# Fitting a minibinder to a bacterial short-chain dehydrogenase

The binder covers a largely helical surface of a bacterial short-chain dehydrogenase, where nonpolar side chains lie between charged patches and beside a loop. All structures here are predicted, and every change in binding is a computational model's assessment of them, not a measurement.

Target: MLVNNAGYTNPVPLQQVKMADFEKTINVNLYGPFTIVKTLLNRGNRFDLIVNIASTAGINGRSGWLTYSASKAAVINMSQVMREELSIYGTRVVCLSPGRTATDLRKTLAPDEDPSTIMQPEHVAQVINTMSSPVGRFIDSENIVVRQ

Starting binder: SDAVERLYERLQSLAFRFAGDDFYVPLLENFASGAGNEDDFYETLLTLIDIMINILKHLDNPTDEDKEFLKEFKELKKEVKKALKEFRRRERRQ

Predicted structure:
Amino acid sequence: MLVNNAGYTNPVPLQQVKMADFEKTINVNLYGPFTIVKTLLNRGNRFDLIVNIASTAGINGRSGWLTYSASKAAVINMSQVMREELSIYGTRVVCLSPGRTATDLRKTLAPDEDPSTIMQPEHVAQVINTMSSPVGRFIDSENIVVRQ
Amino acid sequence: SDAVERLYERLQSLAFRFAGDDFYVPLLENFASGAGNEDDFYETLLTLIDIMINILKHLDNPTDEDKEFLKEFKELKKEVKKALKEFRRRERRQ
Repeated sequence: MLVNNAGYTNPVPLQQVKMADFEKTINVNLYGPFTIVKTLLNRGNRFDLIVNIASTAGINGRSGWLTYSASKAAVINMSQVMREELSIYGTRVVCLSPGRTATDLRKTLAPDEDPSTIMQPEHVAQVINTMSSPVGRFIDSENIVVRQ
Repeated sequence: SDAVERLYERLQSLAFRFAGDDFYVPLLENFASGAGNEDDFYETLLTLIDIMINILKHLDNPTDEDKEFLKEFKELKKEVKKALKEFRRRERRQ
């Protein structure tokens, strides 16, 4: 199983986005997962399951989260194409789109939020484990929203 | 600066030797056009190095050459971290 769980964000209004931060956001959130999968497959790795972690921000973006939201939307669509192309090798590709989760990344996105009031990283990890389990083989969705 | 240029060229050489043209390393002028934002250069290098380390750690059947690349990328990561730390220290003194 391969899990692509990279995430970077620096929330600012559109006009204040530094191009270096935009490049970093794309490099971490999109280029990284793409390059990891491409290079490992070309080196002869094969996977039963690839899990790409996006975000509900990739489905519905928010003001101040432009680059993050765009990068995660790209991950969602990229996962759809990976799923189609890799099915001939018996590889499942699942995109998980978590909602509010108490991560270091979430502290950057919502610094005033009480982290005890939202989903914990362990909950997302449990969903990943379910997808890798025998019962998870019956869950055939292109993008799975994970939220409370 | 000279440190940014040397570290960039090291990363470009290592990435090309390992992955050829399949791995993108931003052009040096993209770093230089950042108008003295050297911190962002080092953070970008660290991001790209970490992608390479992740690939190498996930190889099912790593060769001895792959293990040597992993060592070289880890060494480069330490050098970039040192350069970033020194840059941030100089910034605080100004």

Substitutions are always in the 94-residue binder. Each trial is compared with the baseline, the best design so far.

## Trial 1

Binder Tyr24 rests against target Tyr31, and binder loop residue Asp60 hydrogen-bonds to target Asn45 through backbone. What do p.Tyr24Leu and p.Asp60Gln do?

Result: The score is essentially unchanged, and the baseline stays. The binder shifts, Leu24 only grazes the target, and Gln60 adds a hydrogen bond to the target's Arg46 backbone. Gains and losses may cancel.

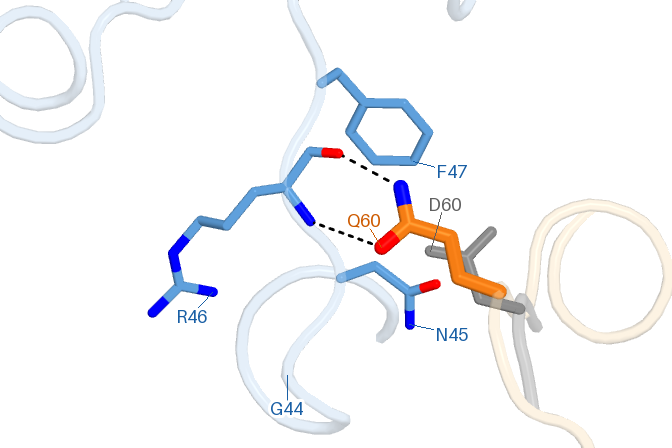
p.Asp60Gln near target Asn45 and Arg46, with the old side chain gray, the new one orange and target residues blue. The close-ups each come from a single predicted structure, whose polar contacts are dashed; only those that persist from model to model count as bonds in the text.

## Trial 2

Binder Phe23 touches target Thr35, Tyr24 meets target Tyr31, Glu43 pairs with target Lys24, and Leu59 contacts target Leu40 and Arg43. How do p.Phe23Tyr, p.Tyr24Asn, p.Glu43Thr and p.Leu59Met fare?

Result: The variant is inferior by the score. Tyr23 keeps its contact, but Asn24 has no stable partner, Thr43 trades the salt bridge for a hydrogen bond, and Met59 sits loosely. Any of these losses could contribute.

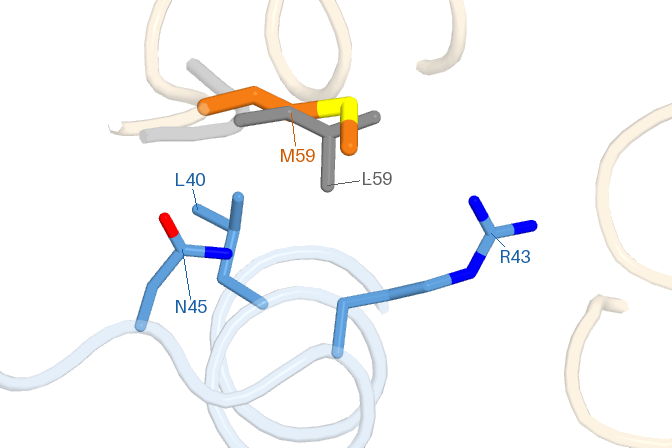
p.Leu59Met beside target Leu40, Arg43 and Asn45.

## Trial 3

Thr47, in the binder's third helix, lies against target Val28. What follows from p.Thr47Ile?

Result: Superior by the score, this becomes the baseline. Ile47 keeps the contact, probably suiting nonpolar valine better than a hydroxyl-bearing side chain does. The binder resettles, bringing Asn30 and Phe31 of its second helix to target Asn27, and its Leu27 to target Thr35.

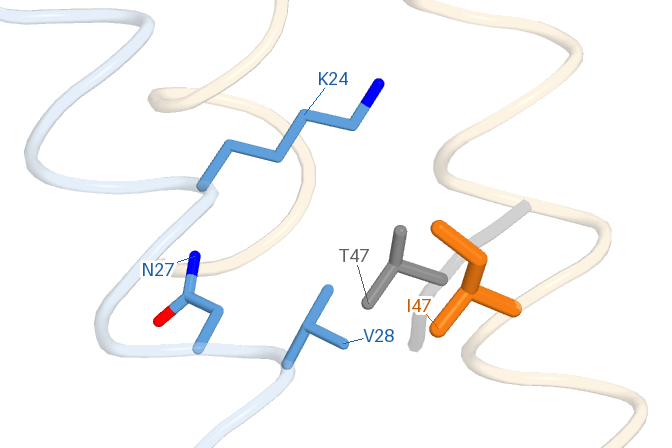
p.Thr47Ile beside target Lys24, Asn27 and Val28.

## Trial 4

Binder Leu27 touches target Tyr31 and Thr35, while Ile55 nestles against target Ile36, Thr39 and Leu40. Binder Asp60 meets target Asn45, and Asp66 pairs with target Arg43. What about p.Leu27Phe, p.Ile55Asn, p.Asp60Glu and p.Asp66Leu?

Result: The score rates this far inferior. Phe27 and Asn55 find different partners, Glu60 has no lasting contact, and Leu66 cannot form a salt bridge. Losing both nonpolar packing and a charge pair is plausibly costly.

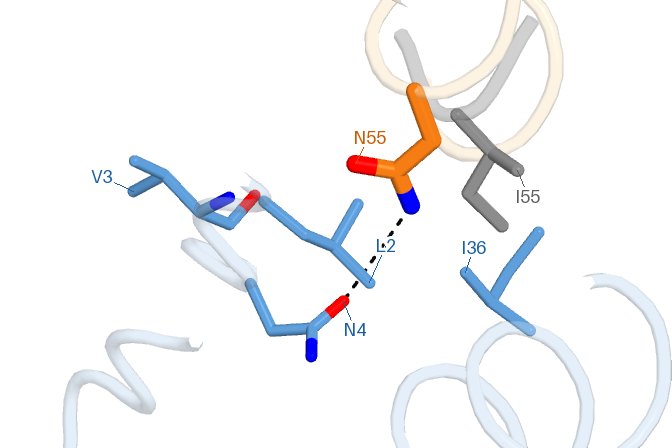
p.Ile55Asn near target Leu2, Asn4 and Ile36, with the old binder superimposed on the new pose.

## Trial 5

Binder Phe31 touches target Asn27, and Ser33 hydrogen-bonds to target Glu23. Binder Leu27 and Ile55 line the target's central helix. How do p.Leu27Phe, p.Phe31Met, p.Ser33Asp and p.Ile55Thr compare?

Result: They are far inferior by the score. Met31 and Asp33 disengage, Phe27 meets only target Asn27, and Thr55 retains only target Leu40. Thinner packing may combine with repulsion between Asp33 and the target's Glu23.

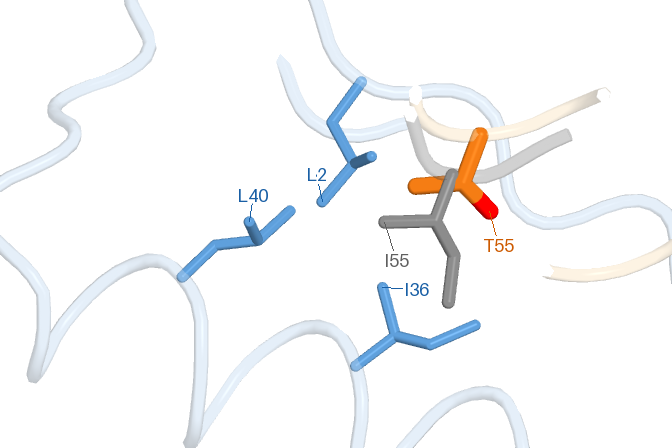
p.Ile55Thr near target Leu2, Ile36 and Leu40, with the old binder superimposed on the new pose.

## Trial 6

Binder His58 touches target Leu2 and Leu40 and, like Asp60, has a backbone hydrogen bond with target Asn45. What happens with p.His58Asn and p.Asp60Gln?

Result: By the score, the pair is inferior. Asn58 keeps both leucines but loses the bond, while Gln60 reaches target Arg46. The second helix sheds contacts as the binder moves, which may outweigh that gain.

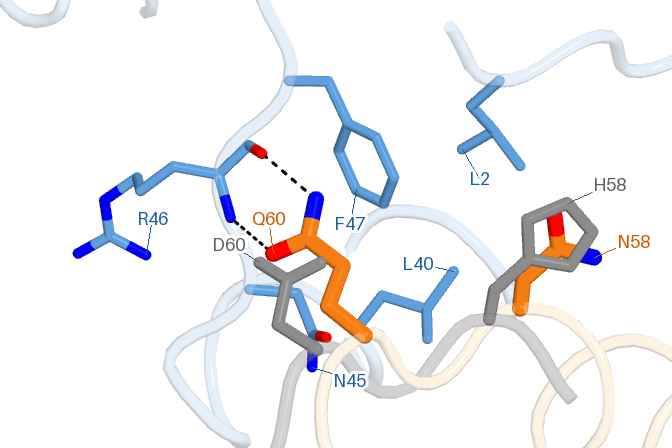
p.His58Asn and p.Asp60Gln near target Leu2, Leu40, Asn45 and Arg46.

## Trial 7

Binder Gly34, in the second helix, skims target Ala20, Asp21, Glu23 and Lys24, while Asp60 meets target Asn45. What do p.Gly34Ile and p.Asp60Gln bring?

Result: This design scores as far inferior. Ile34 merely brushes target Glu23, and Gln60 again bonds to target Arg46. Binder Leu27, Asn30 and Ser33 lose contacts, suggesting a poorly seated helix.

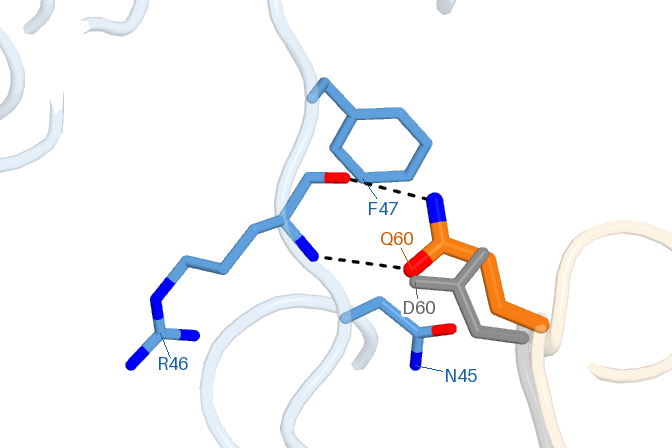
p.Asp60Gln beside target Asn45, Arg46 and Phe47.

## Trial 8

Binder Asp60 sits against target Asn45. What does p.Asp60Gln do alone?

Result: It is inferior by the score. Despite the added bond to target Arg46, the binder moves and its Leu27, Asn30 and Phe31 lose contacts. Aspartate's negative charge may matter near the target's arginines.

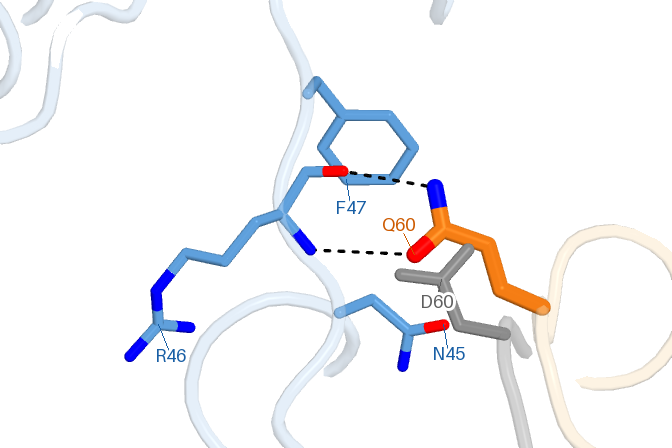
p.Asp60Gln with target Asn45, Arg46 and Phe47.

## Trial 9

Binder Gly34 has only glancing contact around target Ala20. How does p.Gly34Ile fare alone?

Result: The score finds it inferior. Ile34 presses against target Ala20 and Glu23, but binder Asn30 and Ser33 lose their hydrogen bonds. In this setting, the added bulk apparently costs more than it earns.

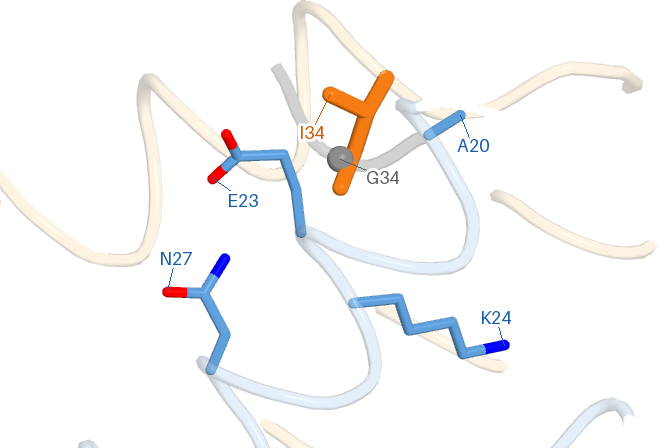
p.Gly34Ile beside target Ala20, Glu23, Lys24 and Asn27.

## Trial 10

Binder Gly34 lies near target Ala20, and Asp60 against target Asn45. What comes of p.Gly34Val with p.Asp60Gln?

Result: The combination is far inferior by the score. Val34 contacts target Ala20 and Glu23, and Gln60 bonds to target Arg46. The same contacts vanish as in trial 7, so a smaller branched residue seems no remedy.

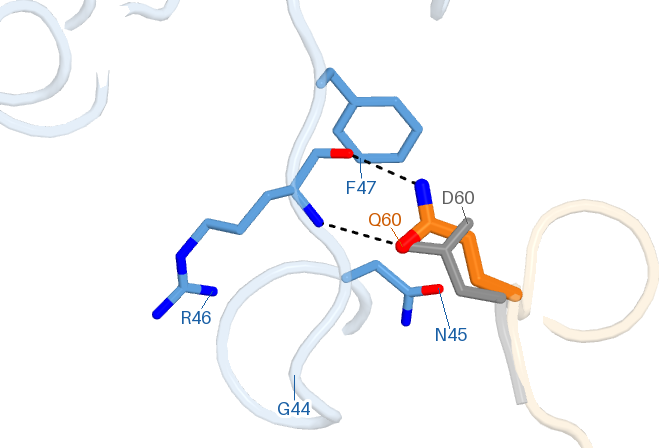
p.Asp60Gln near target Gly44, Asn45 and Arg46.

## Trial 11

Binder Phe18 touches target Thr39, Asn30 bonds to target Asn27, Asp40 pairs with target Lys24, and Leu59 meets target Leu40 and Arg43. What about p.Phe18Leu, p.Asn30Gln, p.Asp40Glu and p.Leu59Asn?

Result: Far inferior by the score, this variant cannot be placed reliably on the target. There are no dependable contacts to explain why.

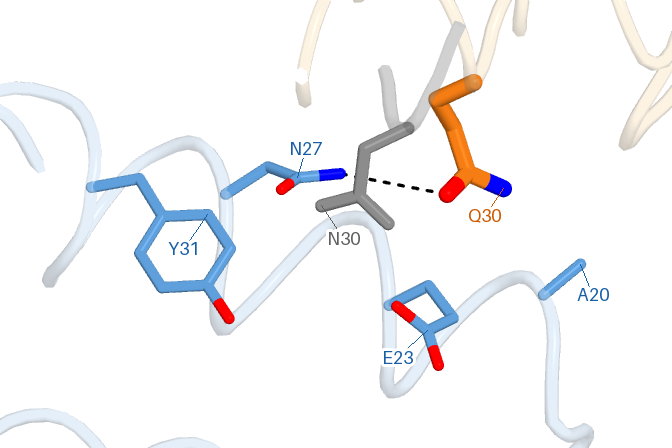
p.Asn30Gln with target Glu23, Asn27 and Tyr31.

## Trial 12

Binder Asp60 contacts target Asn45. What is the effect of p.Asp60Asn, similar in size but uncharged?

Result: The score judges it far inferior. Asn60 keeps the local contacts, yet the binder moves and its second helix loses contacts. Together with trial 8, this suggests that the charge helps position the binder.

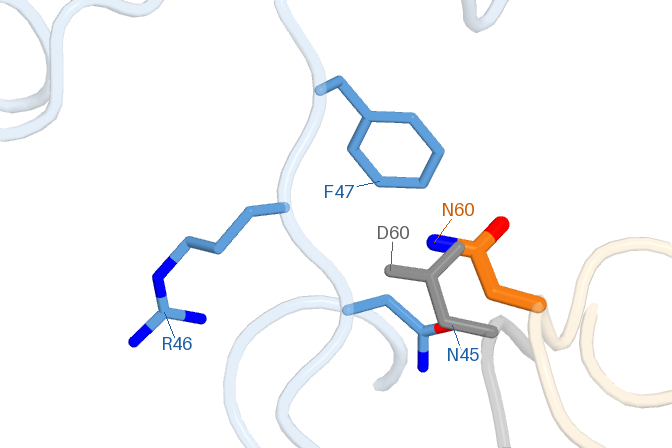
p.Asp60Asn beside target Asn45, Arg46 and Phe47.

## Trial 13

Binder Ala35 grazes target Ala20, Asp40 pairs with target Lys24, and Ile55 and Leu59 flank target Leu40. How do p.Ala35Gly, p.Asp40Ser, p.Ile55Ala and p.Leu59Met perform?

Result: They rank far inferior by the score, and the binder's placement is uncertain. Removing a charge and shrinking a nonpolar anchor are possible causes, neither tested alone.

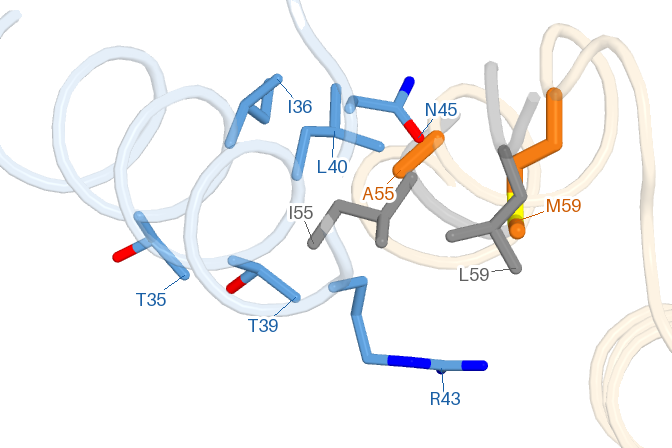
p.Ile55Ala and p.Leu59Met near target Ile36, Leu40 and Arg43, with the variant superimposed on the earlier design's pose.

## Trial 14

Binder Gly34 and loop residue Gly36 skim target Ala20, Asn54 brushes target Ile36, and His58 meets target Leu2, Leu40 and Asn45. What follows from p.Gly34Ile, p.Gly36Gln, p.Asn54Thr and p.His58Asn?

Result: The set is superior by the score and becomes the baseline. Ile34 fits against target Ala20, Glu23 and Lys24, and Gln36 hydrogen-bonds to target Asp21. Thr54 settles against target Ile36, Asn58 keeps target Leu40 and Asn45, and binder Asp60 gains a bond to target Arg46.

These gains seem to outweigh contacts lost by binder Leu27, Asn30 and Ser33. Ile34 was unfavorable alone, so context appears to matter, and no single substitution can be credited.

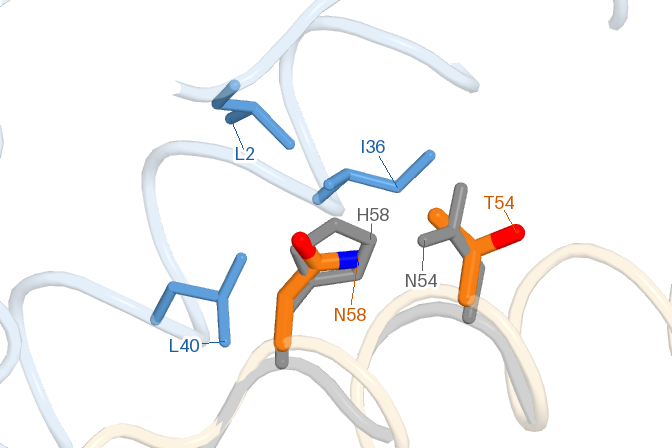
p.His58Asn and p.Asn54Thr near target Leu2, Ile36 and Leu40.

## Trial 15

Binder Phe31 touches target Asn27 and Val28, and Ile47 also meets that valine. What do p.Phe31Leu and p.Ile47Phe do?

Result: By the score this pair is superior, and it is kept. Leu31 now contacts target Lys24 and Asn27, while Phe47 covers target Val28. The smaller leucine may make room for the ring, though neither substitution is tested separately.

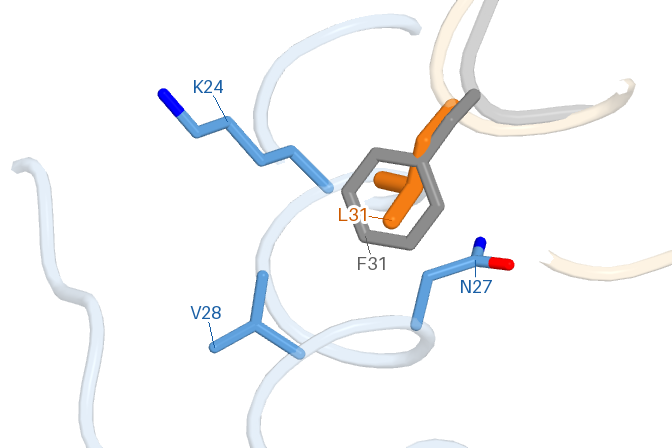
p.Phe31Leu beside target Lys24, Asn27 and Val28.

## What the target wants

The best design comes from trial 15 and also carries trial 14's substitutions. It is far superior to the start by the score, with a confidently predicted interface.

Final binder: SDAVERLYERLQSLAFRFAGDDFYVPLLENLASIAQNEDDFYETLLFLIDIMITILKNLDNPTDEDKEFLKEFKELKKEVKKALKEFRRRERRQ

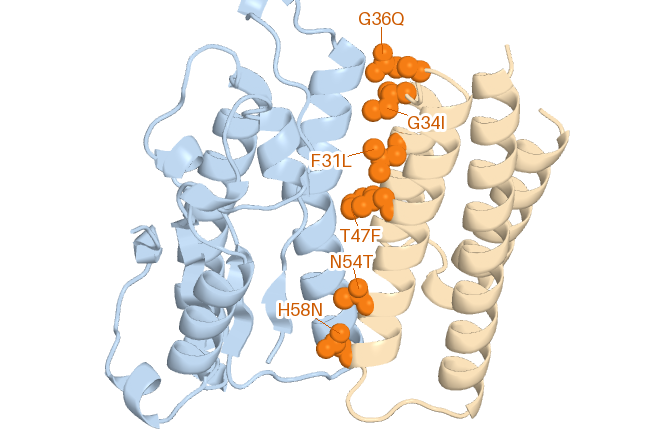
The final complex, with the target pale blue, the binder pale orange and side chains that differ from the start as orange spheres.

The predictions favor a nonpolar center. Binder position 47 suits isoleucine or, alongside Leu31, phenylalanine against target Val28. Binder Ile51, Thr54, Ile55 and Leu59 cover the patch around target Ile36 and Leu40, while binder Phe23 and Tyr24 meet target Thr35. At one end, binder Ile34 and Gln36 are favored within the set that includes Thr54 and Asn58.

Around this center, the favored design sets acidic binder residues against basic target ones: Asp22 with Lys38, Asp40 with Lys24, and Asp66 with Arg43. Binder Asp60 holds the target loop at Asn45 and Arg46.

The predictions argue against neutral amides at binder position 60 and against introducing Ile34 by itself. They also disfavor smaller or polar residues at position 55, although these appear only alongside other substitutions.